An aspartate lay at the heart of this site, partway along an acidic helix and beside a hydrophobic patch edged with arginines. It belonged to the target, an HxlR family transcriptional regulator from Cyanobacteriota, and the binder was a nanobody. All structures and binding changes here came from computation, with nothing measured in the lab.

Target sequence: MQLSQSRNLPKKIPASQPTVAHIVEHTLGCKWMLEVLRLIRQGINRPGAMTRATEGLTTKVLNERLVDLVNFGIVEKVAYPEIPPRVEYKLTAFGSRFVEILDMIDDLEEYCQSRL

Starting nanobody: EVQLVESGGGLVQAGESLRLSCAASGSISSYSRWGWYRQPPGKQREGVAAIFSNGETLYAESVKGRFAISKANAKNTVYLQMNSLRPEDTAVYYCKVRLWFVPYWGQGTQVTVSS

Backbone model:
Amino acid sequence: MQLSQSRNLPKKIPASQPTVAHIVEHTLGCKWMLEVLRLIRQGINRPGAMTRATEGLTTKVLNERLVDLVNFGIVEKVAYPEIPPRVEYKLTAFGSRFVEILDMIDDLEEYCQSRL
Amino acid sequence: EVQLVESGGGLVQAGESLRLSCAASGSISSYSRWGWYRQPPGKQREGVAAIFSNGETLYAESVKGRFAISKANAKNTVYLQMNSLRPEDTAVYYCKVRLWFVPYWGQGTQVTVSS
Repeated sequence: MQLSQSRNLPKKIPASQPTVAHIVEHTLGCKWMLEVLRLIRQGINRPGAMTRATEGLTTKVLNERLVDLVNFGIVEKVAYPEIPPRVEYKLTAFGSRFVEILDMIDDLEEYCQSRL
Repeated sequence: EVQLVESGGGLVQAGESLRLSCAASGSISSYSRWGWYRQPPGKQREGVAAIFSNGETLYAESVKGRFAISKANAKNTVYLQMNSLRPEDTAVYYCKVRLWFVPYWGQGTQVTVSS
């Protein structure tokens, strides 16, 4: 049954789960995505800190990237019960494995650039 | 952002050893990959050694068995131990680190090997 089929379907049709290959393609091809993920790996994991650390990254764009990363299962949003509430984004178990793949891609880039 | 500072260069006689160091500002995790490059007088810059995120190392054929790259993750530092130096090793040596598709370079340190 194709996702586009509308007869008798609920108004909200769950999207197909993306493949890991699709997630890699989107992550590498989307502006600011690697930068946001890099900040999270470095421990800069609160939205305000991320925008302050990155010239040109607006709150709107940052929020869009964080939504994508959460939907991909790469990061999780953690809200702490403080006043005002503190929100952090952290790598999931899947996210930790995913970033190892990105590490391997960047290792390959260094291998190519070094000509060793 | 990330700044790299090389040290340990200088003038030595053939057959002697030097140890280059490259320290990075800020937190650079064990998942970084590092390289040493050199630019001999009048020639293009060339790769010398690399250490990847999984700890694998590679070397240019001309330095195998004489040079050793290593890293100290707790110190955000990479080293190049250079043994049995030859006049043809004379060059400006640069360190490089890659942090997810963004390369950072040091300013370079001169190594001069006299015969």

Numbering runs sequentially along each chain, with no antibody scheme. That aspartate, the target's D106, initially paired with the binder's R33 and R98 and hydrogen-bonded to the CDR3 backbone. Edits always refer to the binder, and each mutant was made from and compared with the baseline, meaning the best design up to then.

The first mutant was Y31F in CDR1, where the tyrosine rested against the target's R41. With this edit, engagement was predicted to be severely impaired. The phenylalanine only grazed the target's Q42, and the binder's R33 lost its bonds to the target's D103. The missing hydroxyl may have mattered at this polar edge, although it had no steady hydrogen bond in the baseline.

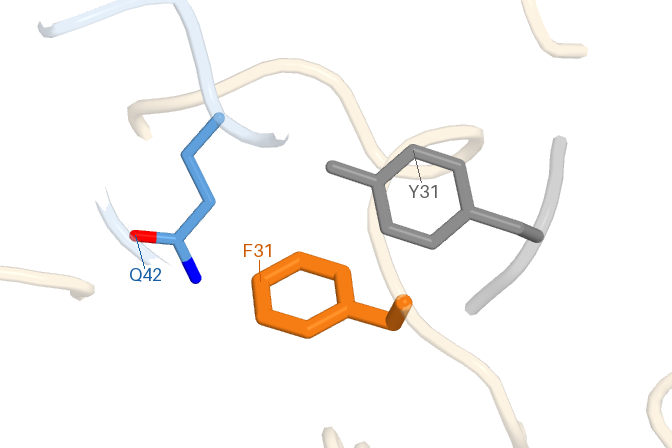
Y31F near the target's Q42, with the old binder overlaid on the new pose (old side chain gray, new one orange, target residues blue). Throughout, dashed lines are the polar contacts of just the one model drawn; only those that persist from model to model count as bonds in the text.

F52W+L58I changed CDR2, where F52 lay on the target's D107, E110 and Y111, and L58 on its Y111 and L116. The complex was likely far looser than with the baseline. No reliable binding position emerged. A larger ring or a branch nearer the backbone could have spoiled the fit, but the edits could not be separated.

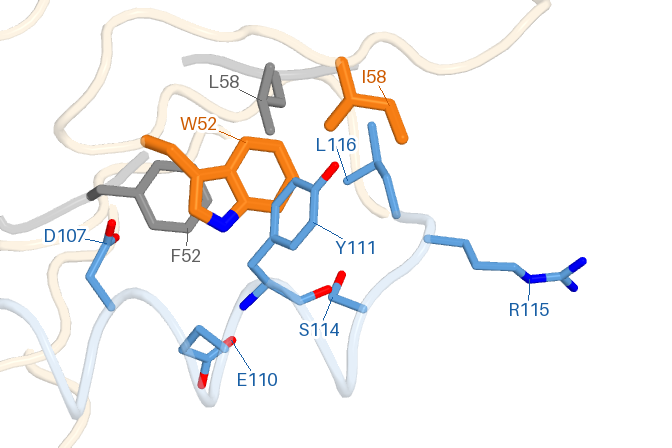
F52W+L58I with the target's D107, E110, Y111 and L116.

W100V altered a CDR3 tryptophan that nestled among the target's L37, R38, R41, V99 and L102 and hydrogen-bonded to its D103. Modelling suggested poorer binding. Valine touched only the target's L34 and R38, and the backbone bond to D106 disappeared. It was probably too small to fill the pocket.

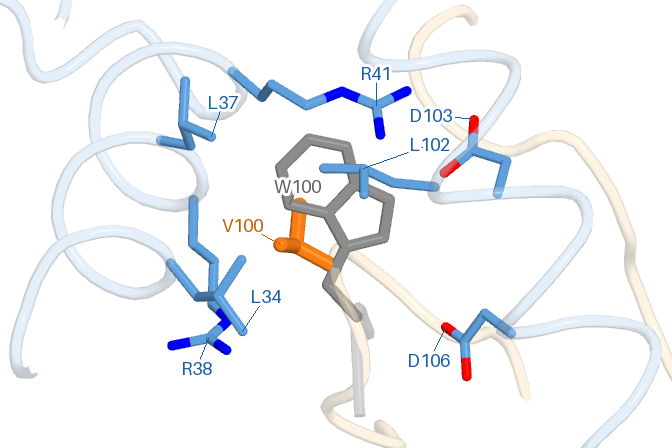
W100V among the target's L34, L37, R38, R41 and L102.

W34M replaced a CDR1 tryptophan with no consistent target contact. This binder was predicted to grip far worse, and the model could not place it with confidence. Contacts did not explain that, though the tryptophan may have supported the nanobody's own fold.

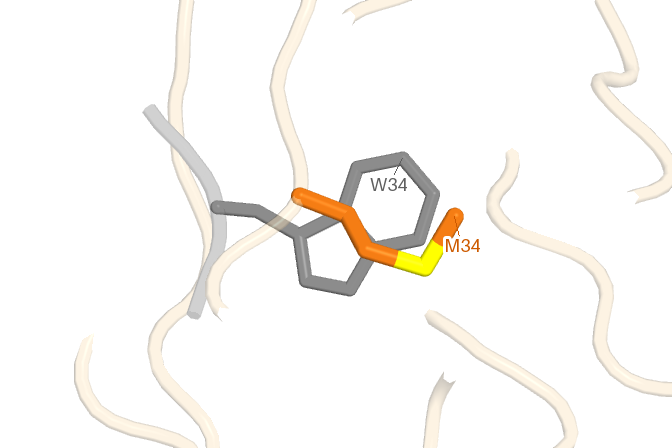
W34M, with no target residue near enough to draw.

W100F revisited the tryptophan in the pocket between the target's L37, R38, V99 and L102. Engagement was expected to be enhanced, and this mutant became the baseline. Phenylalanine gave up contact with the target's R41 and the hydrogen bond to its D103, but reached L34 and kept the backbone bonds to R38 and D106. A compact aromatic ring apparently suited the pocket better than either the indole or valine.

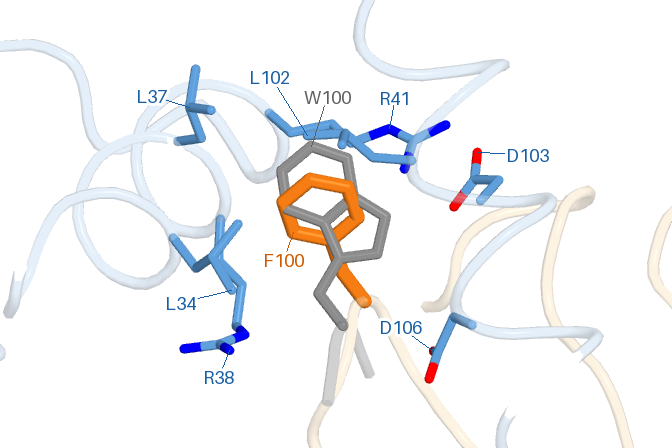
W100F among the target's L34, L37, R38, R41 and L102.

R33V removed a CDR1 arginine that formed salt bridges with the target's D103, D106 and D107. The modelled complex was much looser than the baseline's. Valine still lay against the target's D106, D107 and E110, but could not pair with their charges. Simply covering this acidic surface seemed insufficient.

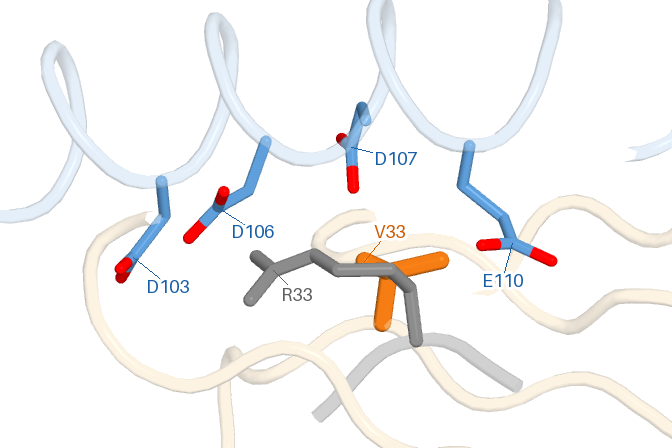
R33V facing the target's D103, D106, D107 and E110.

L58W+K96Y changed the CDR2 leucine on the target's Y111 and L116, and the CDR3 lysine paired with its E110. The calculation pointed to far poorer binding. No dependable pose was found. Either the added bulk or the lost positive charge could have been responsible.

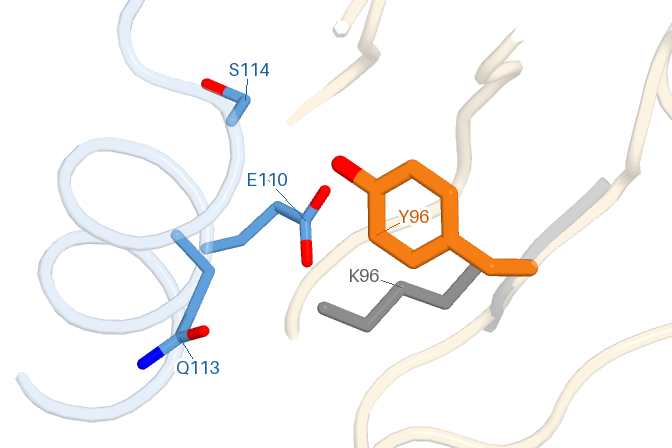
K96Y near the target's E110, Q113 and S114, with the mutant overlaid on the earlier pose.

Y59I replaced a CDR2 tyrosine that just brushed the target's L116. The predicted grip was about the same, so the baseline stayed. Isoleucine made no lasting contact, suggesting that this peripheral position contributed little.

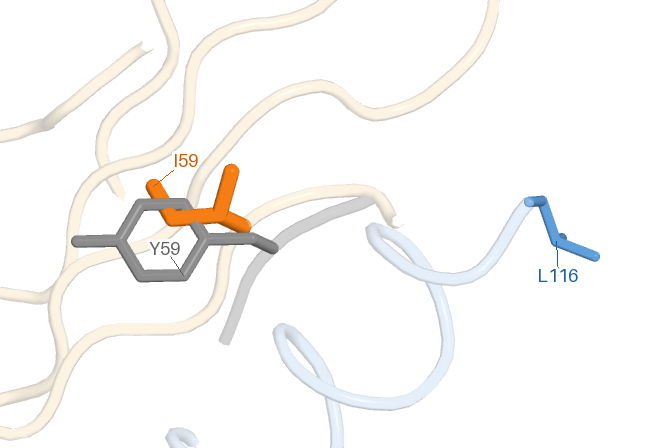
Y59I near the target's L116.

A50Y+Y59R changed CDR2 residues that each skimmed the target's L116. Engagement was likely to be greatly impaired. The new tyrosine grazed the target's E110, the arginine found no stable partner, and the binder's F52 came off E110. Crowding at position 50 was a plausible cause, though the arginine could not be excluded.

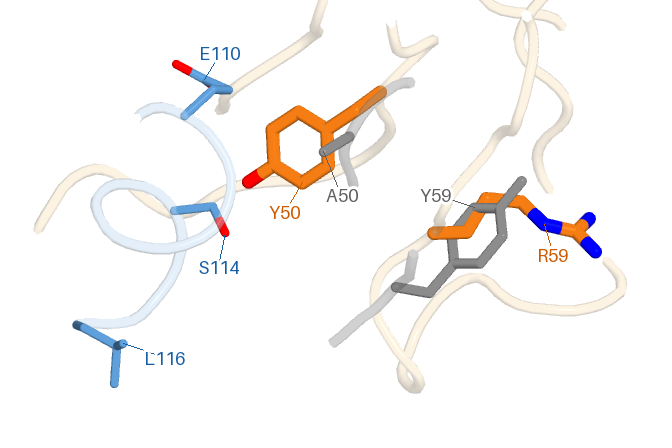
A50Y+Y59R near the target's E110, S114 and L116.

G35Y+R98Y replaced a CDR1 glycine at the fringe of the target's E110 and a CDR3 arginine that bridged to its D106 and lay along E109 and E110. This complex was predicted to be far looser. Its arrangement was uncertain. The pair removed a charge and added a ring where there had been no side chain, and either might have disrupted it.

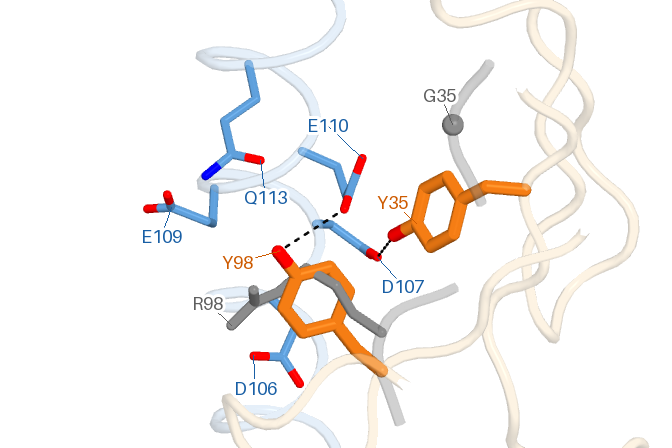
G35Y+R98Y with the target's D106, D107, E109 and E110.

Y31T+L99I came next. In this baseline, Y31 only lightly met the target's R41, E100 and D103, while L99 in CDR3 grazed its R38 and D106. Modelling suggested essentially unchanged binding, and the pair was not kept. Threonine hydrogen-bonded to the target's R41 and D103, and the isoleucine backbone to R38, while the binder's framework Y37 lost a bond to the target's S114. Together with Y31F, this hinted that a hydroxyl mattered more than a ring at 31.

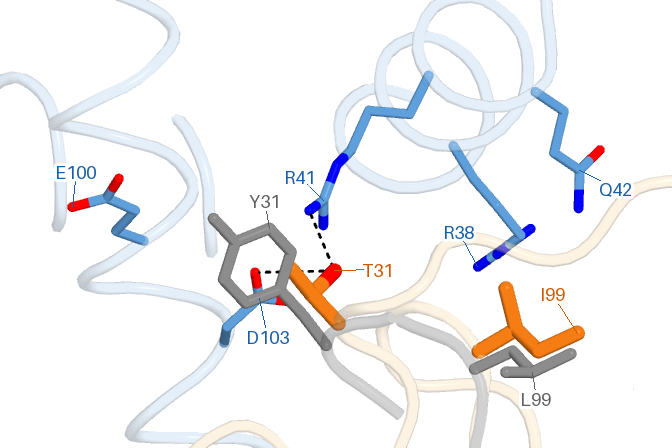
Y31T+L99I with the target's R38, R41, Q42 and D103.

F52K+P103D changed the phenylalanine on the target's D107, E110 and Y111, plus a CDR3 proline with no regular contact. The binder was predicted to grip better, and both edits entered the baseline. Lysine lay against the target's D107, where its charge plausibly helped, although no salt bridge appeared. The binder's S30 gained a hold on the target's R41 and Q42, while R33 lost its bridges to the target's D103 and D106. The new aspartate sat near the target's like-charged E110, so contacts explained the gain only partly, and neither edit could take sole credit.

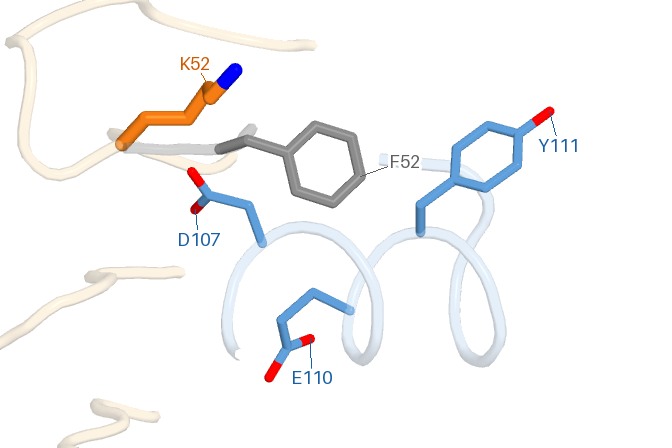
F52K beside the target's D107, E110 and Y111.

F100N replaced the ring now seated against the target's L37, R38, R41, V99 and L102. Engagement was expected to be impaired. Asparagine hydrogen-bonded to the target's R41 and L34 backbone, but no longer lay against L37, V99 or L102. Polar bonds apparently could not make up for leaving the hydrophobic pocket underfilled.

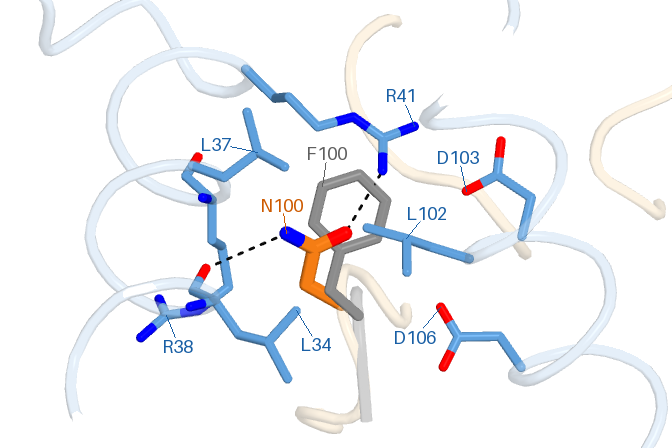
F100N among the target's L34, L37, R38, R41 and L102.

R33N+F101I changed the arginine bridged to the target's D107 and a CDR3 phenylalanine covering its L28, L34, L102 and I105. The complex was likely much looser than with the baseline. The model settled on no convincing pose. Losing the charge at 33 may have been enough, given R33V, so the cost of the isoleucine remained unknown.

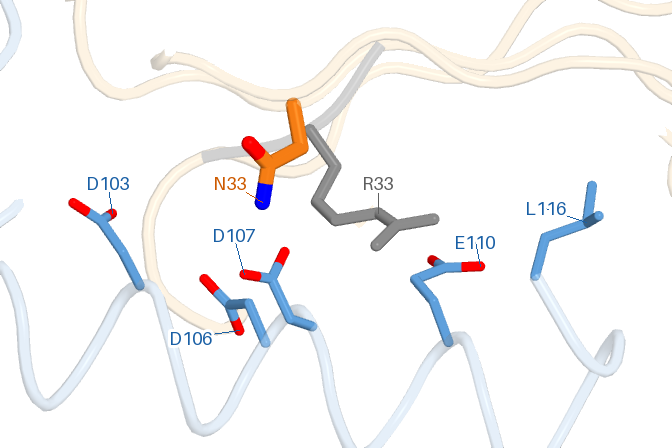
R33N near the target's D103, D106, D107 and E110, with the mutant overlaid on the earlier pose.

R98H+L99S altered neighbours in CDR3, with R98 paired to the target's D106 and L99 now resting on its R38, R41 and Q42. The prediction indicated far poorer binding. Again the binder could not be placed reliably. Histidine is shorter and mostly uncharged, and serine offers little nonpolar surface, so both could have contributed.

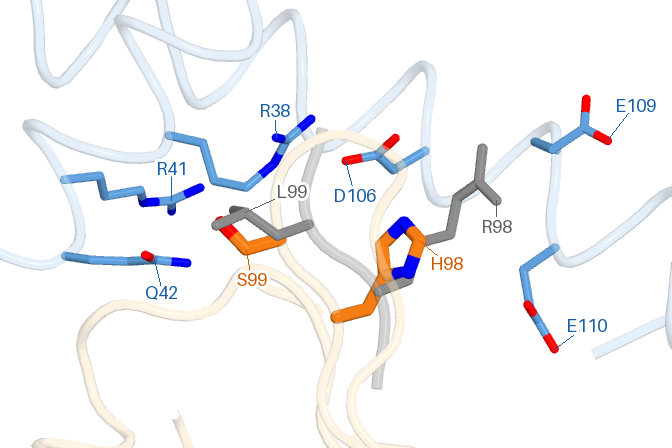
R98H+L99S with the target's R38, R41, Q42, D106 and E110.

S32Q+R98G changed a CDR1 serine hydrogen-bonded to the target's D103 and D106, along with the arginine bridged to D106. The computed grip was far worse. Glutamine bonded only to the target's D103, and glycine made no steady contact. The binder's R33 picked up bridges to the target's D106 and E110, which apparently did not compensate.

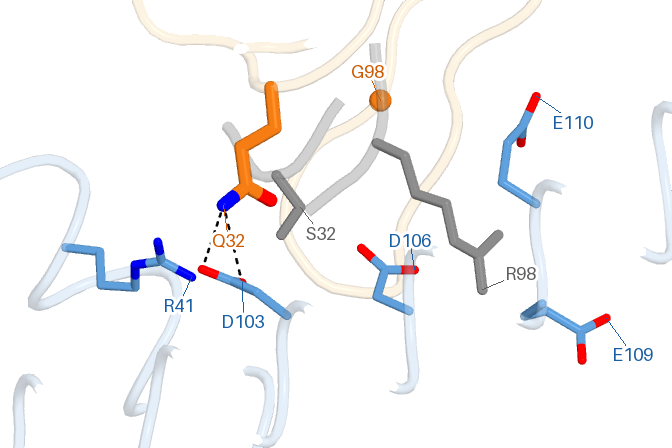
S32Q+R98G with the target's D103, D106, E109 and E110.

K52L replaced the lysine lying against the target's D107. Engagement was predicted to be sharply impaired. Leucine touched the same residue, but the binder's R33 traded its bridge to D107 for one to the target's E110. This supported a role for positive charge at 52, perhaps partly through how it positioned its neighbours.

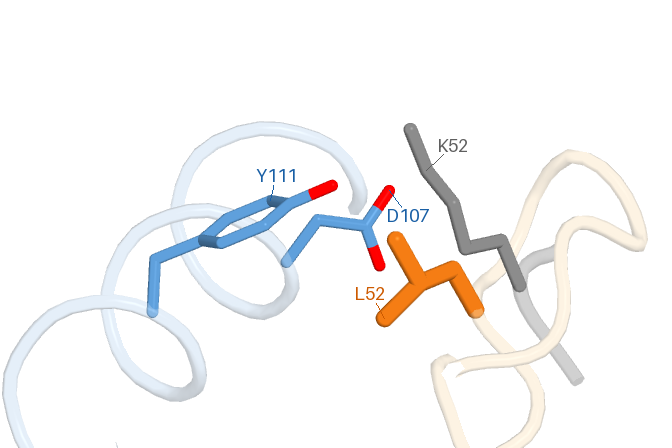
K52L beside the target's D107 and Y111.

K96Q edited the lysine that formed a salt bridge with the target's E110. The modelled complex was far looser than the baseline's. Glutamine held no contact, and the binder's R33 again swung from the target's D107 to E110. A neutral polar group seemed a poor substitute for the charge.

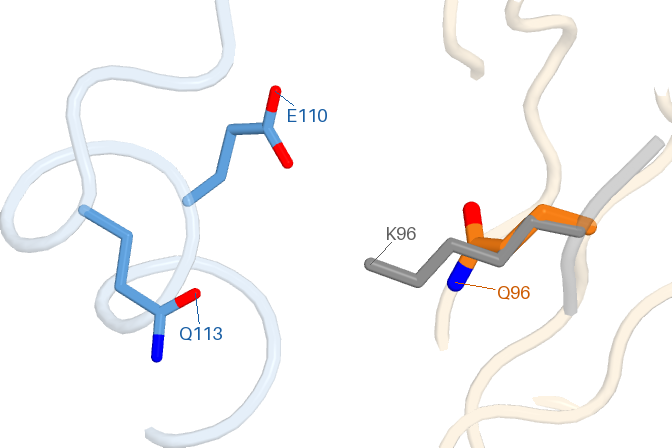
K96Q near the target's E110 and Q113.

S32M replaced the serine tucked against the target's D103 and D106. Modelling suggested much poorer binding. Methionine made no consistent contact, and the binder's S30 let go of the target's R41 and Q42. This spot probably needed a small hydrogen-bond donor, which also fitted the result with glutamine.

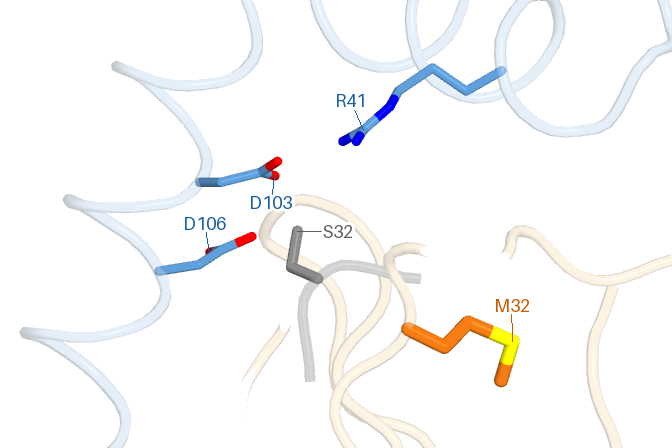
S32M near the target's R41, D103 and D106.

The best design overall carried W100F+F52K+P103D. It was predicted to bind far better than the starting nanobody, with a confidently modelled interface.

Final sequence: EVQLVESGGGLVQAGESLRLSCAASGSISSYSRWGWYRQPPGKQREGVAAIKSNGETLYAESVKGRFAISKANAKNTVYLQMNSLRPEDTAVYYCKVRLFFVDYWGQGTQVTVSS

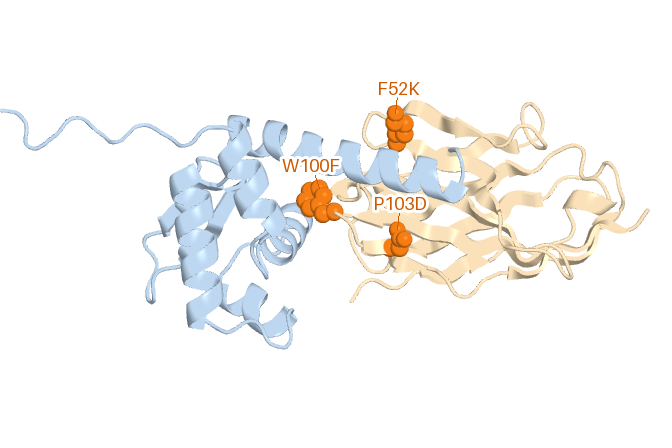
The final complex, with the target pale blue, the binder pale orange and side chains that differ from the start as orange spheres.

For this target, the predictions favored aromatic packing beside a run of positive charges. Phenylalanine was the best residue tried at binder position 100, in the pocket lined by the target's L37, R38, V99 and L102. The binder's F101 covered the adjoining hydrophobic patch, and both backbones bonded to the target's D106. Along the acidic helix, the models preferred the binder's R33 and K52 at the target's D107, K96 at E110, and a small hydroxyl at 32 between the aspartates. R98 at the target's D106 and F101 also looked worth keeping, though each was changed only in pairs.

The predictions argued against neutralizing those basic residues, putting a small or polar side chain at 100, enlarging 32, swapping 31 to phenylalanine or replacing W34 with methionine. Large rings at 35, 50 and 58 were also suspect, on evidence from paired edits alone.